The target is CoA-binding domain-containing protein: MPTTLILGASNKPERYANRAQKQLIENGHQVVLVNPKGGTIDGIKCYKQLSDVSKANGLNKVDTVTLYVNPSIVEQQQQAIAALNPRRVIFNPGSEHQQAAEYFNAKGITTENACTLVLLSMGTY

The starting design is a 67-residue minibinder: QNEEEELSLFSPDAIRRAYKGYSKKDQEVVDIIEEMIEEENGGYYSSREKLRIFREHFREYLRRRRQ

The predicted pose of the binder on its target:
């Protein structure tokens, strides 16, 4: 099953990133969690930064990066995101950054402005 | 739909009222998109830009639903 990295993972059940984590798992996806706070979220390791994921042993290749961070963080992280060489990056509502999307596209990475929860509910994720 | 076009600023209550004519499932998607923009944006986009982003997401949802 494909692996989805959640940038901006949250341990707060009311946050959309946490709801997306649960729905991704229910739909058979593996998840990789990234948040500067680190720790463990619902029993899954949360990496403090994207470079820690790149160095980790035993992780499947990240297929999708789904963004739950504001656009200034997207801009800061765009090189680290591209270094994972995902097939696609999803900008959830509120995270959109046109220049970052162009940067990803130039590296052969597909981008979508879409809500991950809505895609999962429609069966089009 | 005329109310959708008359919106000029991002306002959760105004958006909910403007989209009341859609199905219950579609209205749930309206709420999700609106709430995510509030939750994730951190003040990066202006109210006008947030409304544009909202409309783009909902149009894309409708497009995908038809497939």
């Amino acid at each position: 099953m494909p692996t989805t990295l959640i940038l901006g993972a949250s341990n707060k059940p009311e946050r959309y990133a946490n709801r997306a984590q649960k729905q991704l798992i229910e739909n058979g996806h593996q998840v990789v969690l990234v948040n500067p706070k680190g720790g463990t979220i619902d029993g899954i390791k949360c990496y403090k930064q994207l470079s820690d994921v790149s160095k980790a042993n035993g992780l499947n290749k990240v297929d999708t990066v789904t963004l739950y961070v504001n656009p200034s963080i997207v801009e800061q992280q765009q090189q680290a995101i591209a270094a994972l060489n995902p097939r696609r990056v999803i900008f959830n509502p509120g995270s959109e950054h046109q220049q970052a999307a162009e940067y990803f596209n130039a590296k052969g990475i597909t981008t979508e402005n879409a809500c991950t929860l809505v895609l999962l509910s429609m069966g089009t994720y | 739909q005329n109310e959708e076009e008359e919106l000029s600023l991002f306002s959760p209550d105004a958006i909910r009222r403007a989209y009341k004519g859609y199905s219950k499932k579609d209205q749930e998607v309206v709420d999700i998109i609106e709430e995510m923009i509030e939750e994730e944006n951190g003040g990066y986009y202006s109210s006008r830009e947030k409304l544009r982003i909202f409309r783009e997401h909902f149009r894309e949802y409708l497009r995908r639903r038809r497939q």

All structures here are predictions, and the binding outcomes are computed from them rather than measured.

What happens to binding when the binder's Met36 changes to Ile?

Result: It is predicted to stay about level, and the starting sequence remains the working design. From helix 2, Met36 reaches the target's Tyr16, Tyr68, Asn92, Pro93 and Cys115. The shorter, branched Ile keeps only Tyr16 and Pro93, which suggests that nonpolar contact with those two is enough.

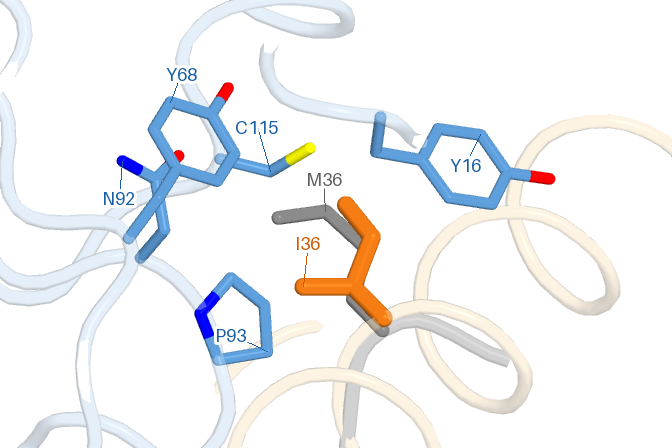
Met36 to Ile, with the old side chain gray, the new one orange, and target Tyr16, Tyr68 and Pro93 blue. Each close-up shows one of several predicted models, with close polar atoms joined by dashes; a bond that most other predictions lack is treated as absent in the text.

Does editing Tyr45 to Lys leave the target bound more firmly?

Result: No, less firmly in the prediction. This loop tyrosine rests against target Pro71 and hydrogen-bonds to the backbone of target Glu96. Lys hardly reaches Pro71, and the binder's neighboring Tyr44 loses that contact too. A flat ring probably suits the proline better than a flexible, charged chain.

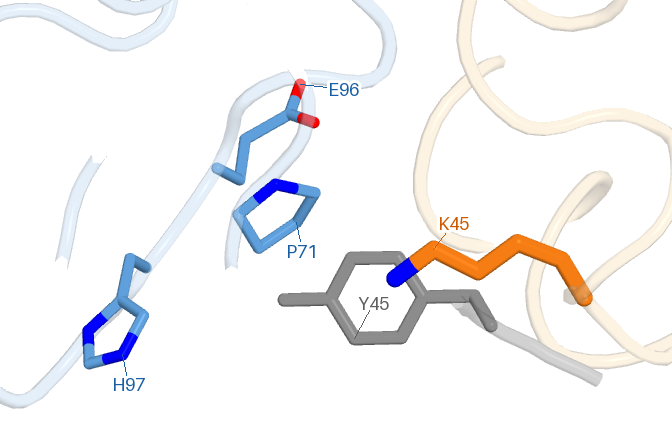
Tyr45 to Lys, beside target Pro71, Glu96 and His97.

Suppose we change Glu35 to Trp. How does binding respond?

Result: Predicted binding decreases. Both side chains lie against target Tyr16 from helix 2, but only Glu hydrogen-bonds to it. Binder Glu39 also loses its packing against Tyr16. The larger ring apparently cannot make up for these losses.

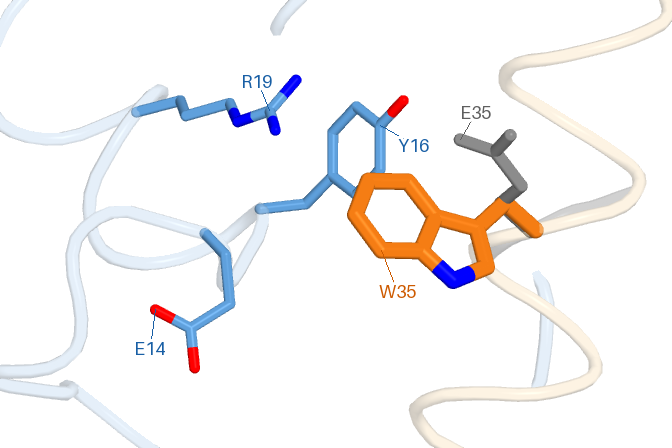
Glu35 to Trp, near target Glu14, Tyr16 and Arg19.

Is Glu39 to Ile worth pursuing?

Result: No, it is predicted to bind far worse. Glu39, on helix 2, forms a salt bridge with target Arg15 and a hydrogen bond to the backbone of target Tyr16. Ile can supply neither and only grazes Arg15, while binder Glu40 loses its own bridge to that arginine. This spot seems to need a polar partner.

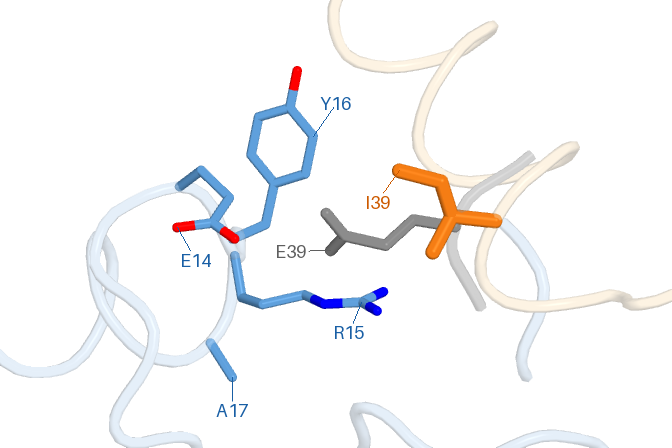
Glu39 to Ile, facing target Arg15 and Tyr16.

What does Arg64 to Tyr do to binding?

Result: Binding is expected to go down. This helix 3 position keeps its contact with target Leu119 and Met122, but its salt bridge to target Glu112 becomes a hydrogen bond. Losing the positive charge opposite that acid is the likely cost.

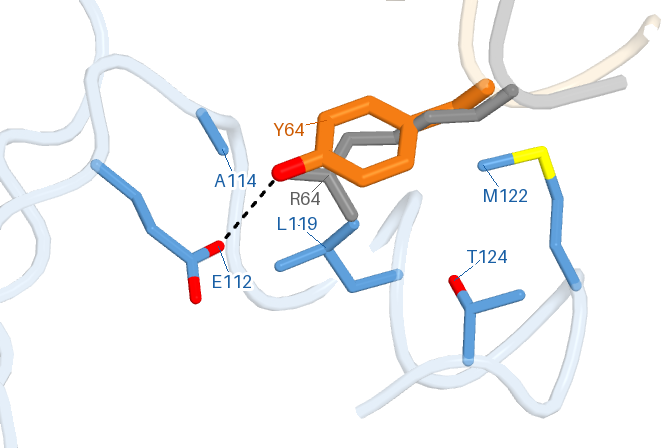
Arg64 to Tyr, with target Glu112, Leu119 and Met122.

Would Glu39 to Asp hold the target more tightly than the working design does?

Result: No, the modelled hold is weaker. Asp keeps the negative charge but is one carbon shorter, and it loses both the salt bridge to target Arg15 and the backbone hydrogen bond to target Tyr16. Charge without reach appears insufficient.

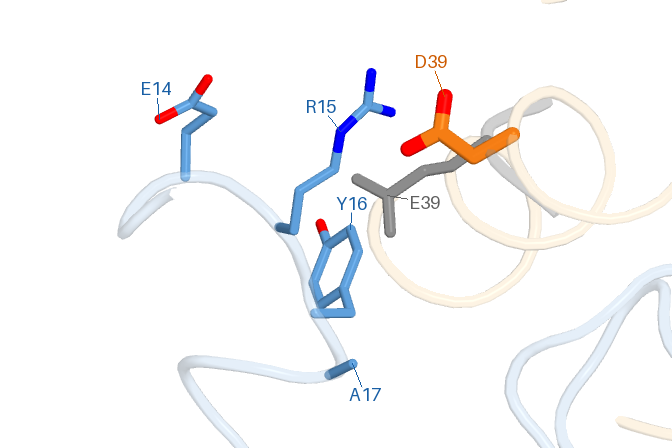
Glu39 to Asp, facing target Arg15 and Tyr16.

If we introduce Arg65 to Asn, what happens?

Result: Computed binding decreases. Either residue, near the end of helix 3, only brushes target Met122, so the contacts do not explain the drop.

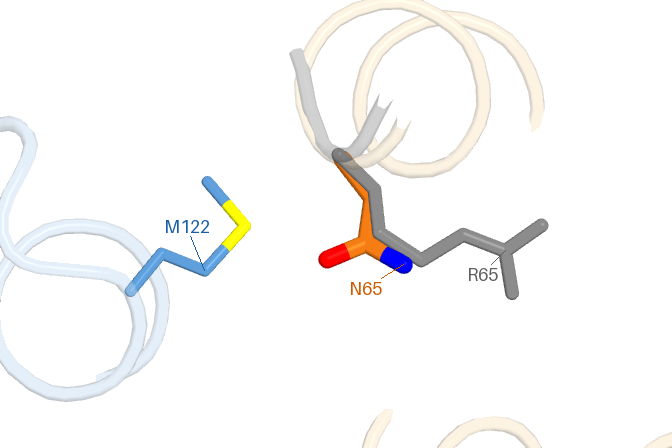
Arg65 to Asn, near target Met122.

Is His57 to Val a useful edit for binding?

Result: No, predicted binding is worse. From helix 3, His57 sits against the target's Pro93, Asn113 and Ala114 and hydrogen-bonds to its Glu96. Val makes only glancing contact there, and is probably too short to fill the space. It also has no polar group to offer.

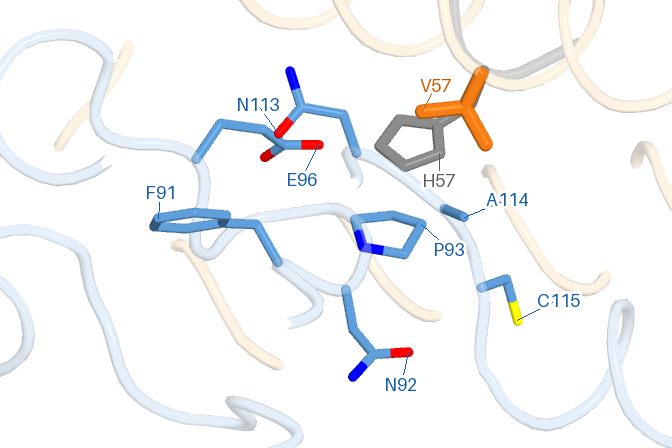
His57 to Val, among target Pro93, Glu96, Asn113 and Ala114.

Where does binding go with Asn41 to Gln?

Result: It is predicted to stay about the same, so the edit is not kept. Asn41, on helix 2, hydrogen-bonds to the backbone of target Gly94, whereas the longer Gln finds no lasting partner. The salt bridge from binder Glu40 to target Arg15 also disappears, suggesting that neither interaction is essential.

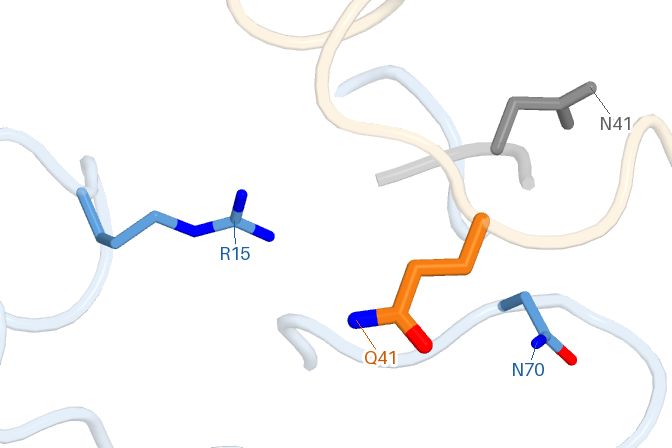
Asn41 to Gln, with the old binder overlaid on the new pose near target Arg15 and Asn70.

Does Ile37 to Ala give a firmer grip on the target?

Result: No, the predicted grip is far weaker. Ile37 presses against target Pro93 from helix 2, and Ala scarcely reaches it. The binder's Glu39, Glu40 and Asn41 each lose an interaction, while its Tyr45 and Ile53 gain contacts. The bulk of Ile may help seat this whole stretch of helix.

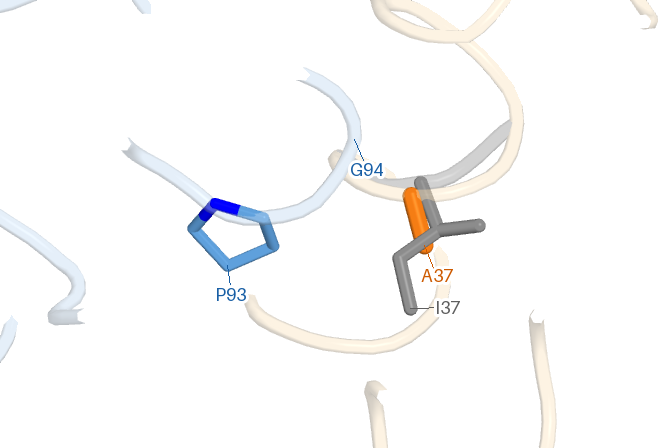
Ile37 to Ala, beside target Pro93 and Gly94.

Say we change His57 to Tyr. What follows for binding?

Result: Predicted binding increases, and this becomes the working design. Tyr keeps the contacts with target Pro93, Asn113 and Ala114. In place of the hydrogen bond to target Glu96, it reaches the target's Phe91 and Asn92 and bonds to their backbone. The longer, hydroxyl-tipped side chain seems to fit this site more fully. A new salt bridge from binder Arg52 to target Glu96 may also help.

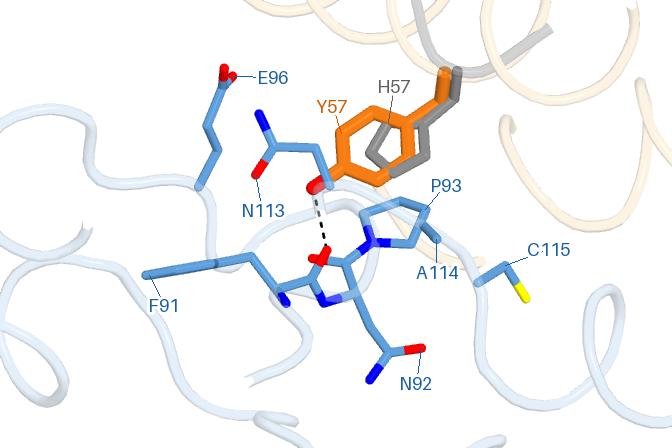
His57 to Tyr, among target Phe91, Asn92, Pro93 and Glu96.

Is Tyr57 to Phe worth taking forward?

Result: No, it is expected to bind less well than the new working design. Phe touches the same target residues but, lacking the hydroxyl, loses the backbone hydrogen bonds to Phe91 and Asn92. That clean comparison points to those bonds as part of tyrosine's advantage.

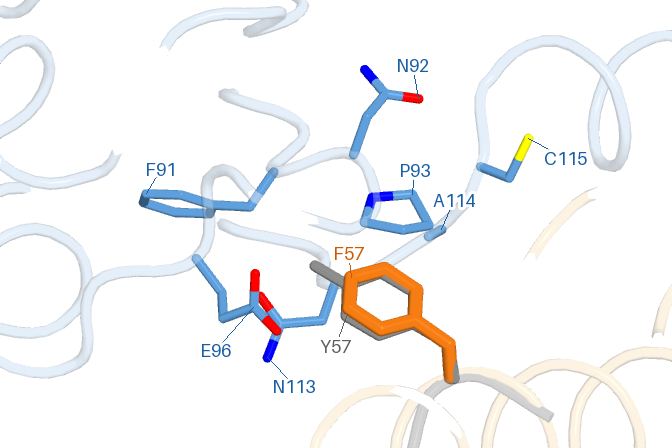
Tyr57 to Phe, with target Phe91, Asn92 and Pro93.

What happens to binding in the Val29 to Leu variant?

Result: It falls sharply in the prediction. Both residues meet target Val118 from helix 2, but with Leu the binder's Ile33 loses contact with target Pro93. The larger side chain may nudge the helix out of place, though the contacts alone do not explain so large a loss.

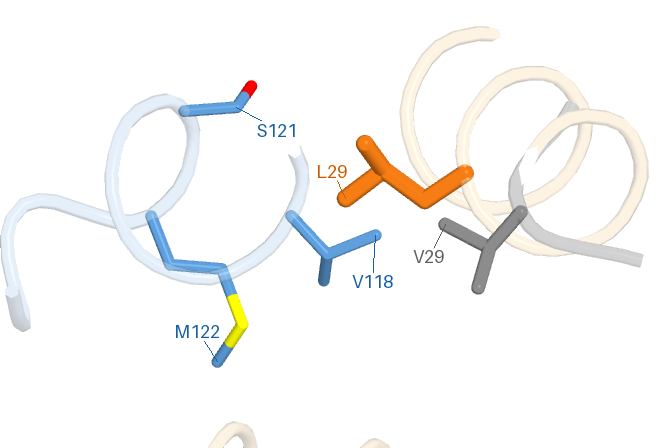
Val29 to Leu, near target Val118, Ser121 and Met122.

Is the target held more firmly after changing Tyr45 to Leu?

Result: No, it is predicted to be held less firmly. Leu makes no consistent contact, giving up the target's Pro71 and Gly94 and the bond to its Glu96 backbone. Binder Tyr44 again comes away from Pro71. Together with the Lys trial, this suggests that the loop relies on tyrosine's ring, its hydroxyl or both.

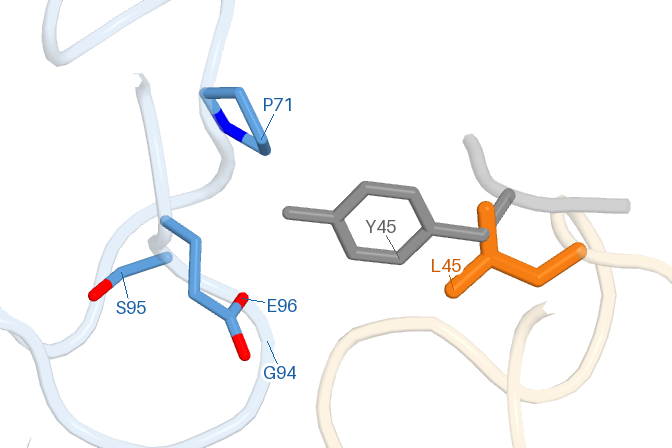
Tyr45 to Leu, beside target Pro71, Gly94 and Glu96.

If we edit Tyr57 to Thr, how does binding fare?

Result: Modelled binding decreases. Thr also carries a hydroxyl, but it only skims target Pro93 and Glu96 and makes no bond to the target's Phe91 or Asn92. The hydroxyl seems useful only when a long side chain delivers it there.

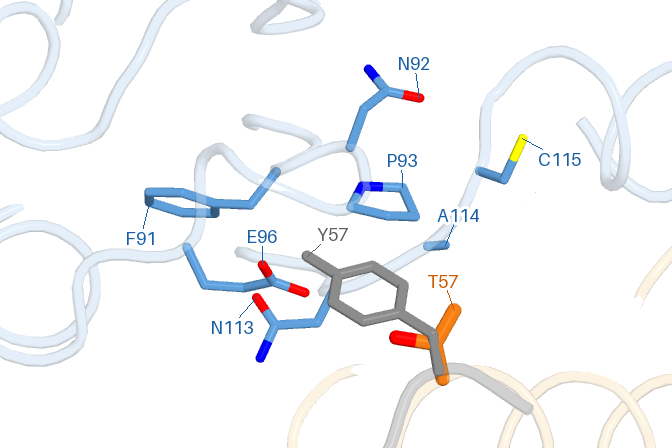
Tyr57 to Thr, among target Phe91, Asn92, Pro93 and Glu96.

Is Glu40 to Asn worth adopting?

Result: Yes, it is predicted to bind better, and it joins Tyr57 in the working design. Before the edit, this helix 2 position forms a salt bridge with target Arg15. Asn instead nestles against target Tyr68 and Gly94 and hydrogen-bonds to the backbone of target Pro93, while its own backbone bonds to that of target Asn70. The salt bridges from binder Glu39 and Arg52 are lost as well, so the close fit of a small, neutral amide appears to outweigh those charge pairs.

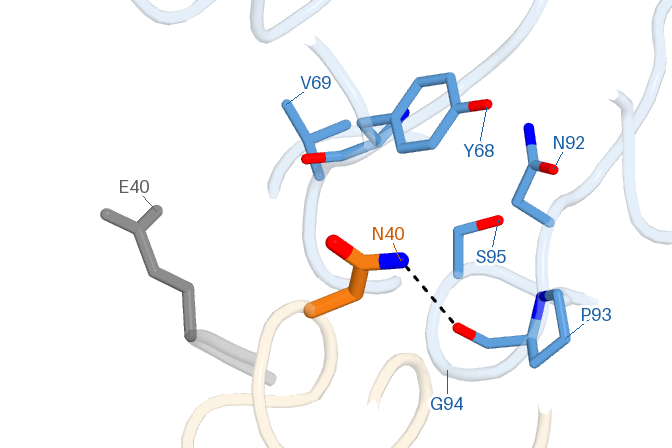
Glu40 to Asn, with the old binder overlaid on the new pose near target Tyr68, Pro93 and Gly94.

The best design overall carries His57 to Tyr and Glu40 to Asn. It is predicted to bind far better than the starting design, with a confidently modelled interface.

Its sequence is: QNEEEELSLFSPDAIRRAYKGYSKKDQEVVDIIEEMIEENNGGYYSSREKLRIFREYFREYLRRRRQ

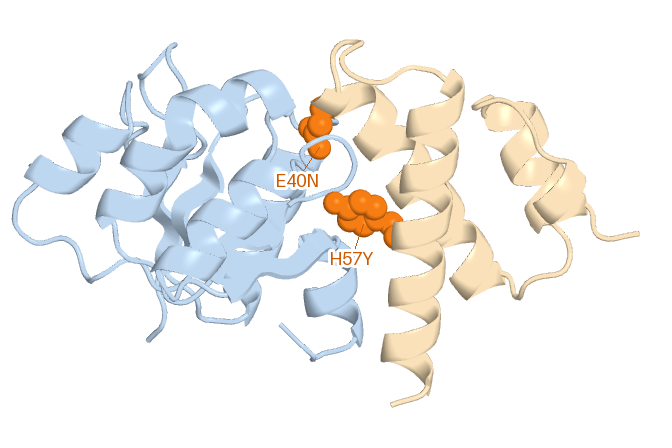
The whole final complex, with the target pale blue, the binder pale orange, and the binder's Asn40 and Tyr57 side chains as orange spheres.

So what does this target want from a binder? The predictions favor covering its loop around Pro93 and hydrogen-bonding to the nearby backbone. On the binder, that means Ile37 for nonpolar bulk, a compact Asn at 40, and Tyr at 57, where both ring and hydroxyl appear to count. Ile33 and Met36 share the cover, and Ile serves about as well at 36.

Around that center, the predictions favor binder Glu35 and Glu39 for hydrogen bonds to target Tyr16. Since the best design lacks the Glu39 salt bridge, reaching the Tyr16 backbone may be that residue's more important job. They also favor binder Tyr45 against target Pro71, a small Val29 against target Val118, and a positive Arg64 opposite target Glu112.

The binder edits they disfavor are shortening the side chains at 37, 39 or 57, enlarging Val29 to Leu, and giving up the polar interactions at 35, 45 or 57 or the charge at 64. Arg65 is also preferred over Asn, for reasons the contacts do not reveal.